# Reshaping a Nanobody Interface on a Thermotoga Sensor Protein

The target is a sensor protein from *Thermotoga maritima*; the sequence shown may be one domain of it. The binder is a nanobody, a single antibody domain that contacts its target mainly through three loops, CDR1 to CDR3. Residues are numbered sequentially along each chain as shown.

Target sequence: METAIITLSKDGRITEWNKKAEQLFGLKKENVLGRRLKDLPDFEEIGSVAESVFENKEPVFLNFYKFGERYFNIRFSPFRNAKTQLLEGVIITIDD

Starting nanobody sequence: QVQLQESGGGLVQAGGSLRLSCAASGSTLSKYFVGWYRQAPGKEREFVATILGSSYRNYADSVKGRFTISRDNAKNTVYLQMNSLKPEDTAVYYCAVSRQNDVRGVESADYWGQGTQVTVSS

Backbone model:
Amino acid sequence: METAIITLSKDGRITEWNKKAEQLFGLKKENVLGRRLKDLPDFEEIGSVAESVFENKEPVFLNFYKFGERYFNIRFSPFRNAKTQLLEGVIITIDD
Amino acid sequence: QVQLQESGGGLVQAGGSLRLSCAASGSTLSKYFVGWYRQAPGKEREFVATILGSSYRNYADSVKGRFTISRDNAKNTVYLQMNSLKPEDTAVYYCAVSRQNDVRGVESADYWGQGTQVTVSS
Repeated sequence: METAIITLSKDGRITEWNKKAEQLFGLKKENVLGRRLKDLPDFEEIGSVAESVFENKEPVFLNFYKFGERYFNIRFSPFRNAKTQLLEGVIITIDD
Repeated sequence: QVQLQESGGGLVQAGGSLRLSCAASGSTLSKYFVGWYRQAPGKEREFVATILGSSYRNYADSVKGRFTISRDNAKNTVYLQMNSLKPEDTAVYYCAVSRQNDVRGVESADYWGQGTQVTVSS
């Protein structure tokens, strides 16, 4: 998979961190699950955008976002439980 | 549709301060990146600052430490506090909203205000 995927719960805690995210950011899934994204080094801004997306229930994008020496396109999308239709969290997709 | 109205521009001496306002109707500004852009005579429009939600703010390097973006949700208004103004800050300042933030250009904005003139004399 060439896209990093991070999924957050409604309180901003990491519920998914795929293999590409491990490769891009050098953090293993088992070391980040359950932590707030905003509390990880270098993720305060991305976490703040995600928090706003959950509050506003509207997707947003960061284009040509600089992270270290690289540039990413980042999509933030709210998502809902398929059965209950309740808002569950935010999906963050990151492409190089 | 979102309609944006800028205000607060004017003539000011170098070293002075101005506060610009961007008031919106038609939608809640908190859902969008709300950005300030400026265009000096003979130059392309350039990014100044953006705000999203309660926590995310970003600034062009040329204004960091001098300009502060903020919001008042009750008034559905975003502000740009401009301190330590320099003649090179002279421009028409535009408020814009978008679901995208791209520091390279203005094509990402969904809606634009009409602009407010800021003139900084030396």

The target's site combines a helical stretch (E45 to N56), a short loop (E58, P59) and a strand (V60 to Y65). The helix and loop carry several acidic residues, while V49, V60, F61, L62 and F64 offer apolar surface. In the starting design, binder K31 lay against target E58, L52 packed among V49, S52 and V60, and Q100 met F61 and N63. Binder R104 rested on F64.

The structures and the changes in binding described here were all computed; none was measured. Each design carried one substitution and was compared with the current lead, at first the starting nanobody.

## 1. S to T at position 30

The first design changed S to T at position 30, in CDR1. Our calculations indicated that this substitution was roughly neutral toward complex formation. S30 made a backbone hydrogen bond to target N56, and T30 kept it. The extra methyl group probably mattered little because the bond came from the backbone. The starting nanobody remained the current lead.

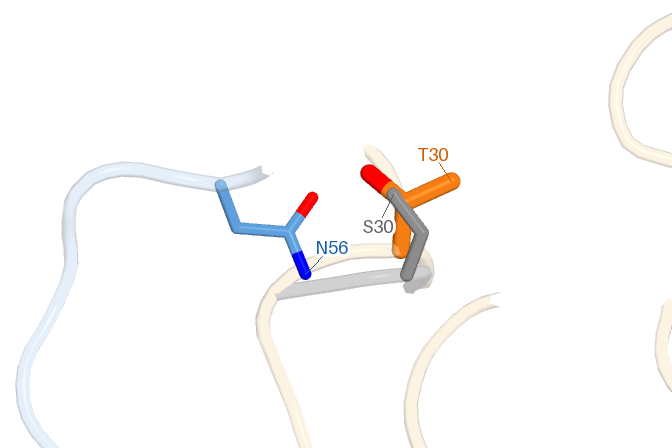
S30T in the binder near target N56, with the old side chain gray, the new one orange and the target blue. These views use one predicted model apiece and draw its polar contacts as dashes; the discussion ignores those that don't recur across predictions.

## 2. F to Q at position 33

This design changed F to Q at position 33, also in CDR1. Once Q33 was adopted, the binder was predicted to bind the target more loosely. F33 had packed against target V60 and L62. The model did not settle on a reliable placement for the variant, so its new contacts cannot be read. A plausible reason is that a polar side chain suits this apolar patch poorly. The lead was unchanged.

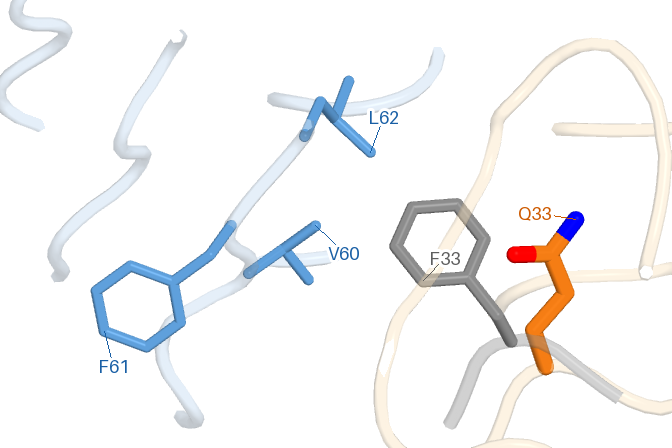
F33Q in the binder beside target V60, F61 and L62.

## 3. F to V at position 33

The same position then received V, which is apolar but smaller than F. The predicted effect of F to V at position 33 was unfavorable for binding. The original ring had covered target V60 and L62; again, no dependable arrangement emerged for the replacement. V keeps the apolar character, so the likely shortfall was size. The starting nanobody stayed in the lead.

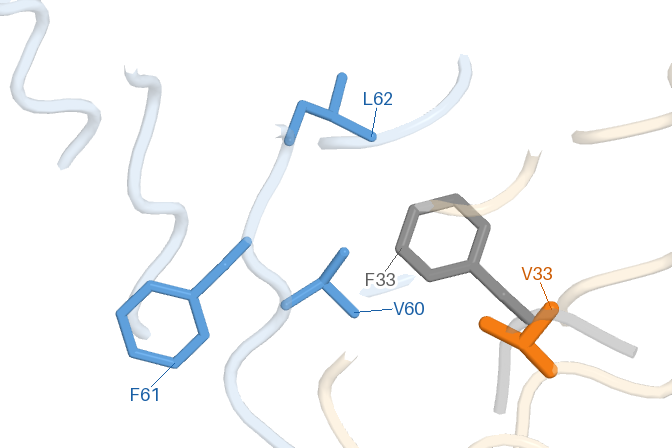
F33V in the binder beside target V60, F61 and L62.

## 4. Y to M at position 56

Here Y became M at position 56, in CDR2. Due to this substitution, the interaction was predicted to be undermined. Y56 had packed on E45, S48 and V49 along the target's helical stretch. M is also sizeable but lacks an aromatic ring, which may be what this surface favored. The variant's own contacts remained unresolved, and the lead did not change.

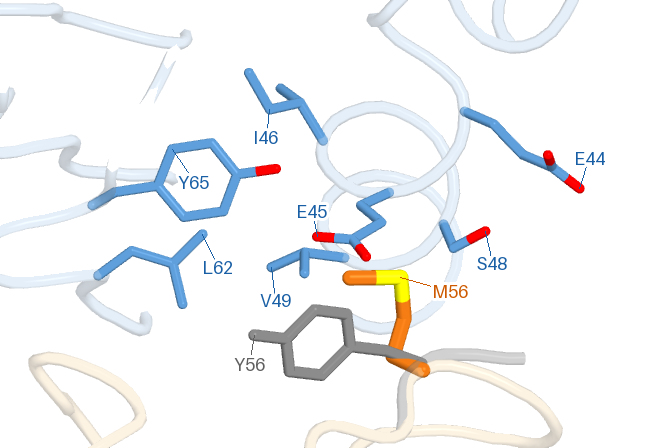
Y56M laid onto the earlier design's pose, near target E45, S48 and V49.

## 5. S to D at position 55

This design changed S to D at position 55, in CDR2. The S55D variant probably bound less strongly, according to the model. S55 had made only slight contact with target S48 and E51. D brought a negative charge close to acidic E51, so repulsion is a reasonable inference, although the variant's placement was uncertain. The starting nanobody was kept.

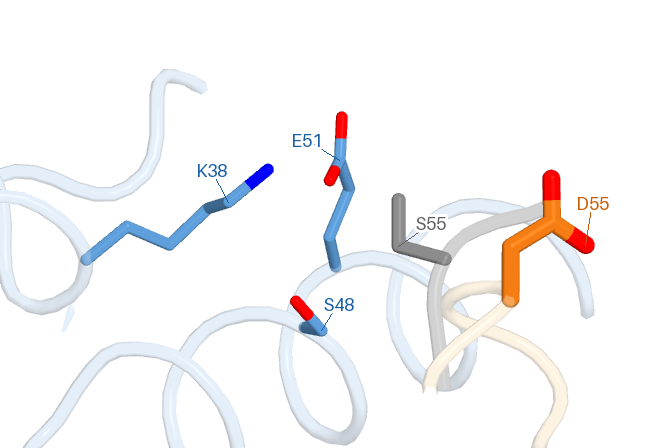
S55D laid onto the earlier design's pose, near target K38, S48 and E51.

## 6. D to V at position 102

In CDR3, D was replaced by V at position 102. After this substitution, the binder was predicted to bind more loosely. D102 had packed on target N63. Exchanging a charged side chain for an apolar one probably suited that polar neighbor less well, but the model offered no trustworthy view of V102. The lead still stood.

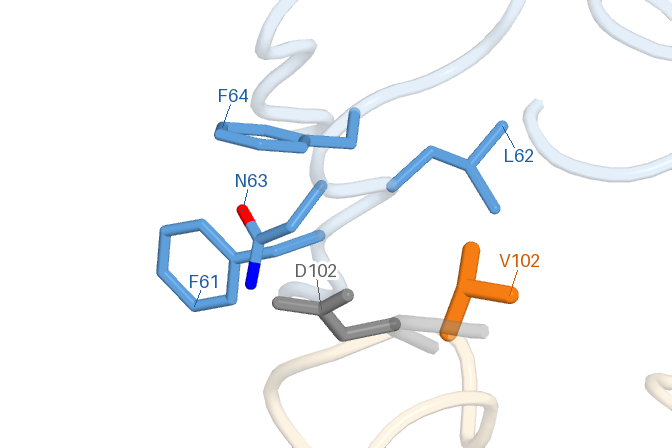
D102V laid onto the earlier design's pose, near target F61, L62, N63 and F64.

## 7. S to F at position 55

Position 55 was changed again, this time from S to F. Our calculations indicated that this substitution strongly favored complex formation with the target. Where S55 had only grazed S48 and E51, F55 packed on S48, E51, S52 and E55 and made a backbone hydrogen bond to S52. The large side chain probably helped by covering more of the helical surface. Binder Y56 also gained a hydrogen bond to E45, while R104 lost its packing on F64. The S55F design became the current lead.

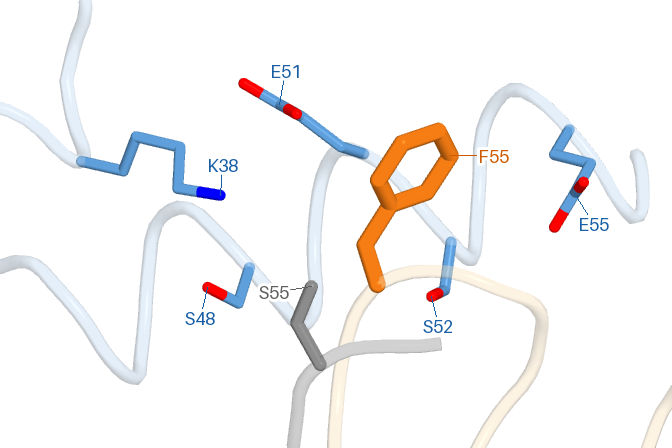
S55F in the binder near target S48, E51, S52 and E55.

## 8. G to L at position 53

With F55 in place, G was changed to L at position 53 in CDR2. Once L53 was adopted, the binder was predicted to bind the target much more loosely. G53 had sat lightly against target S52, E55 and N56. L is far bulkier, and there may have been little room for it, though no well-defined pose was available to confirm this. The S55F design remained the lead.

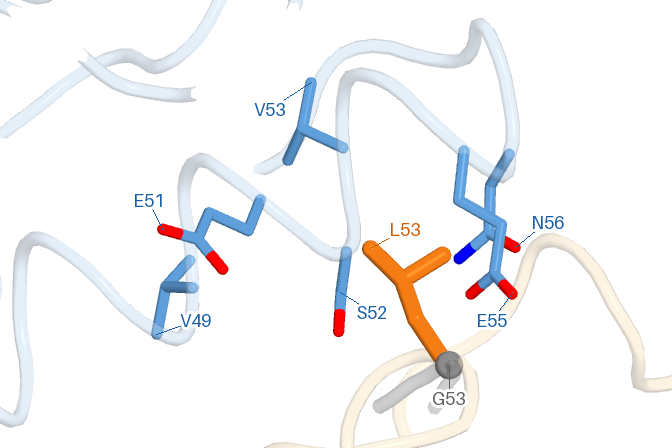
G53L laid onto the earlier design's pose, near target S52, E55 and N56.

## 9. F to N at position 33

This design put N in place of F at position 33. The predicted effect was strongly unfavorable for binding. In the lead, F33 still packed on target V60 and L62. N is both smaller and polar, a likely mismatch for those apolar residues, but its modelled position was not reliable enough to show what replaced the packing. The lead was retained.

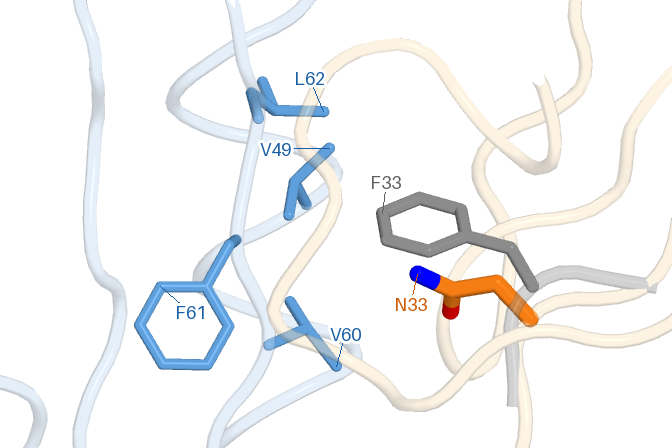
F33N laid onto the earlier design's pose, near target V49, V60, F61 and L62.

## 10. V to M at position 103

In CDR3, V was changed to M at position 103. Due to this substitution, the interaction was predicted to be reinforced. V103 had packed on target L62 and Y65. M103 kept both contacts, added F64 and formed a backbone-to-backbone hydrogen bond with N63. The longer apolar side chain probably allowed the broader packing. This design, carrying S55F and V103M, became the current lead.

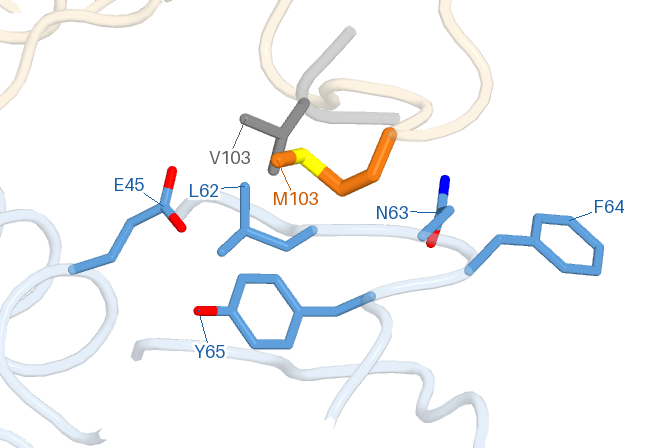
V103M in the binder near target L62, N63, F64 and Y65.

## 11. R to K at position 99

This design changed R to K at position 99 in CDR3. The R99K variant probably bound less strongly, by prediction. R99 had formed a salt bridge with target E58, packed on it, and shared a backbone-to-backbone hydrogen bond with F61. K99 held no lasting contact with the target. Positive charge alone evidently did not preserve the modelled interaction; R's larger charged group may suit E58 better. Elsewhere, L52 lost packing on V60 and F55 lost packing on S48. The lead was unchanged.

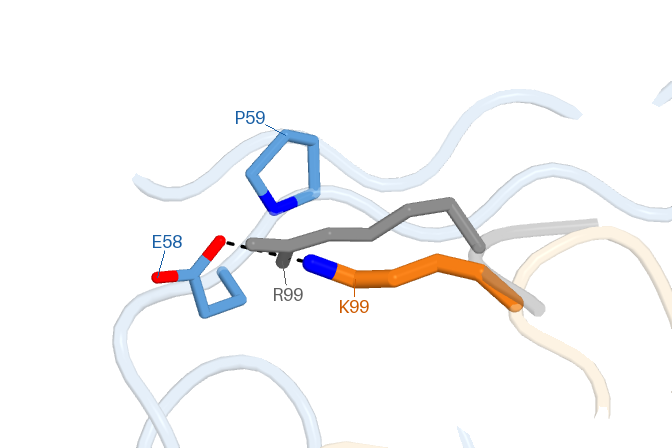
R99K in the binder near target E58 and P59.

## 12. N to H at position 101

The neighboring change in CDR3 was N to H at position 101. After it, the binder was predicted to bind tighter. N101 had made backbone-to-backbone hydrogen bonds with target F61 and N63. H101 retained them and also packed on L62, probably because its ring is larger than N's side chain. The current lead now carried S55F, V103M and N101H.

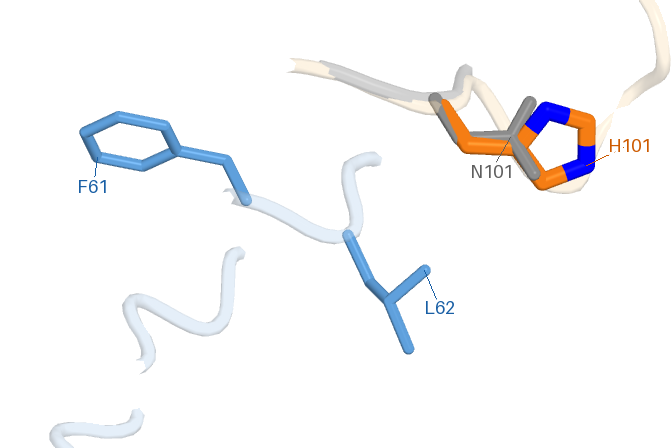
N101H in the binder near target F61 and L62.

## 13. F to L at position 55

Position 55 was tested once more, with L replacing the lead's F. Our calculations indicated that this substitution disfavored complex formation with the target. L55 still packed on S48 and E51, but contact with S52 and E55 disappeared, along with the backbone hydrogen bond to S52. A salt bridge between framework residue R71 and target E55 was also lost. L is apolar but smaller than F, which likely reduced its coverage. F55 was kept.

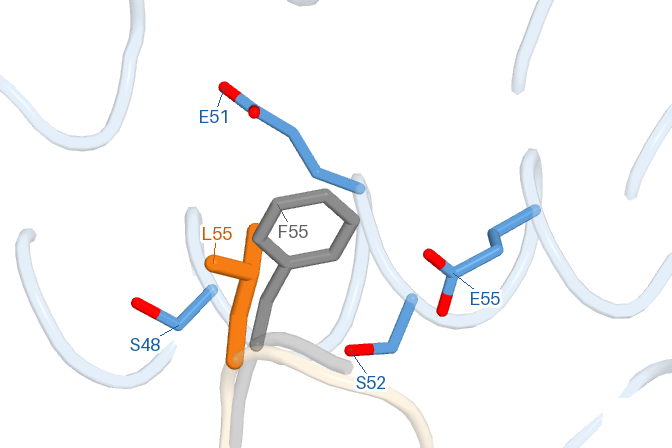
F55L in the binder near target S48, E51, S52 and E55.

## 14. Y to F at position 56

This design changed Y to F at position 56, removing a hydroxyl group but keeping the ring. Once F56 was adopted, the binder was predicted to bind the target about as before. The hydrogen bond to E45 was lost, yet packing on E45, S48 and V49 persisted. The ring therefore seems to matter more here than the hydroxyl. F55 also gained a backbone hydrogen bond to S48. The lead kept Y56.

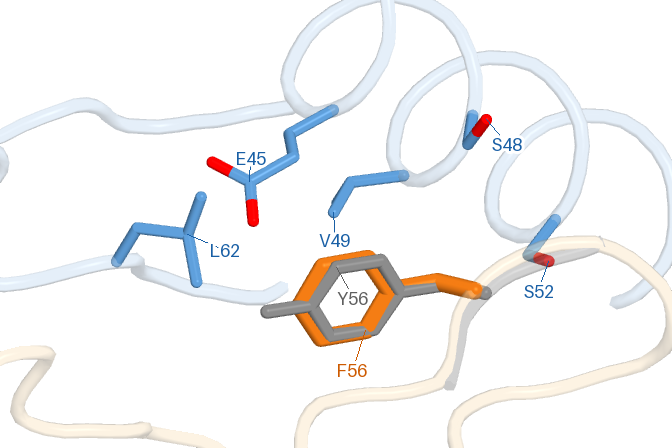
Y56F in the binder near target E45, S48 and V49.

## 15. F to V at position 33

F to V at position 33 was repeated, now in the improved lead. Its predicted effect was strongly unfavorable for binding. V33 kept no stable contact with the target, whereas F33 had covered V60 and L62. The smaller side chain again probably left this patch poorly filled. L52 lost packing on V49, the R71 salt bridge with E55 vanished, and Q100 lost its hydrogen bond to N63. A new backbone hydrogen bond from Y56 to S52 did not compensate. The lead stood.

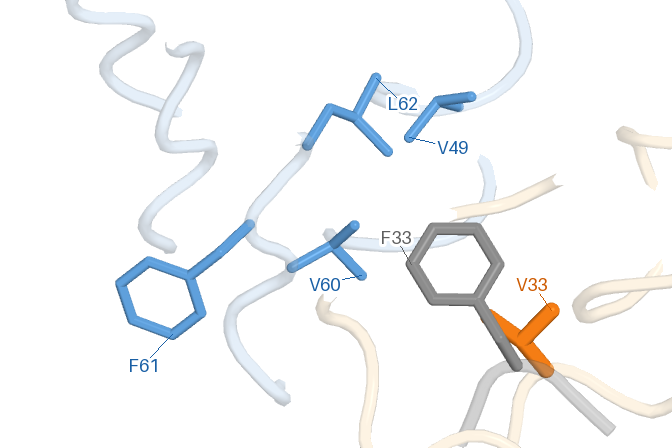
F33V in the improved binder near target V49, V60, F61 and L62.

## 16. F to A at position 33

The last design replaced F with A at position 33. Due to this substitution, the interaction was predicted to be severely undermined. A33 retained no steady contact with V60 or L62, probably because its side chain is so small. The backbone hydrogen bond from S30 to N56 disappeared, as did L52's packing on V49 and V60. Y56 gained a backbone hydrogen bond to S52, H101 touched V60 and M103 touched V49, but these gains were not enough. The lead was not replaced.

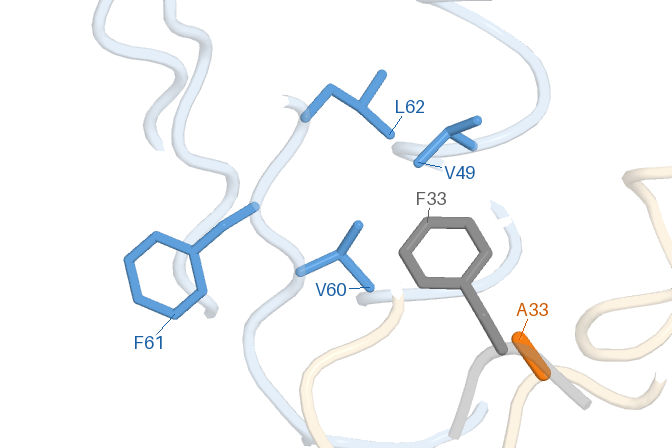
F33A in the binder near target V49, V60, F61 and L62.

## The final design

The best design was therefore the nanobody carrying S55F, V103M and N101H. It was predicted to bind far better than the starting design.

Final nanobody sequence: QVQLQESGGGLVQAGGSLRLSCAASGSTLSKYFVGWYRQAPGKEREFVATILGSFYRNYADSVKGRFTISRDNAKNTVYLQMNSLKPEDTAVYYCAVSRQHDMRGVESADYWGQGTQVTVSS

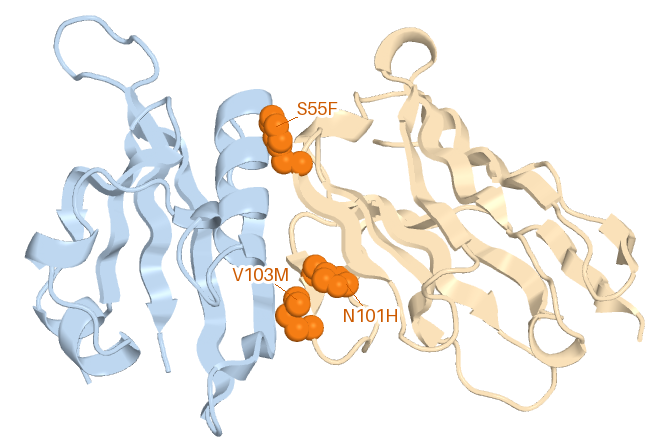
The whole final complex, with the target pale blue, the binder pale orange and the changed side chains shown as orange spheres.

## What this target wants from a binder

The predictions favor a large aromatic side chain at position 33, against target V60 and L62: Q, N, V and A all fared worse than F. At position 55, they favor F along the helical stretch over S or L, and they advise against the acidic D near E51. An aromatic residue also suits position 56, where Y and F were about equal and M was worse.

In CDR3, R at position 99 is favored opposite E58, and K did not substitute for it. H at position 101 and M at position 103 extend apolar packing on the strand while backbone hydrogen bonds hold its edge. D is preferred to V at position 102, though the reason is less certain. Bulk at position 53 is best avoided, judging from L alone, while S and T appear interchangeable at position 30.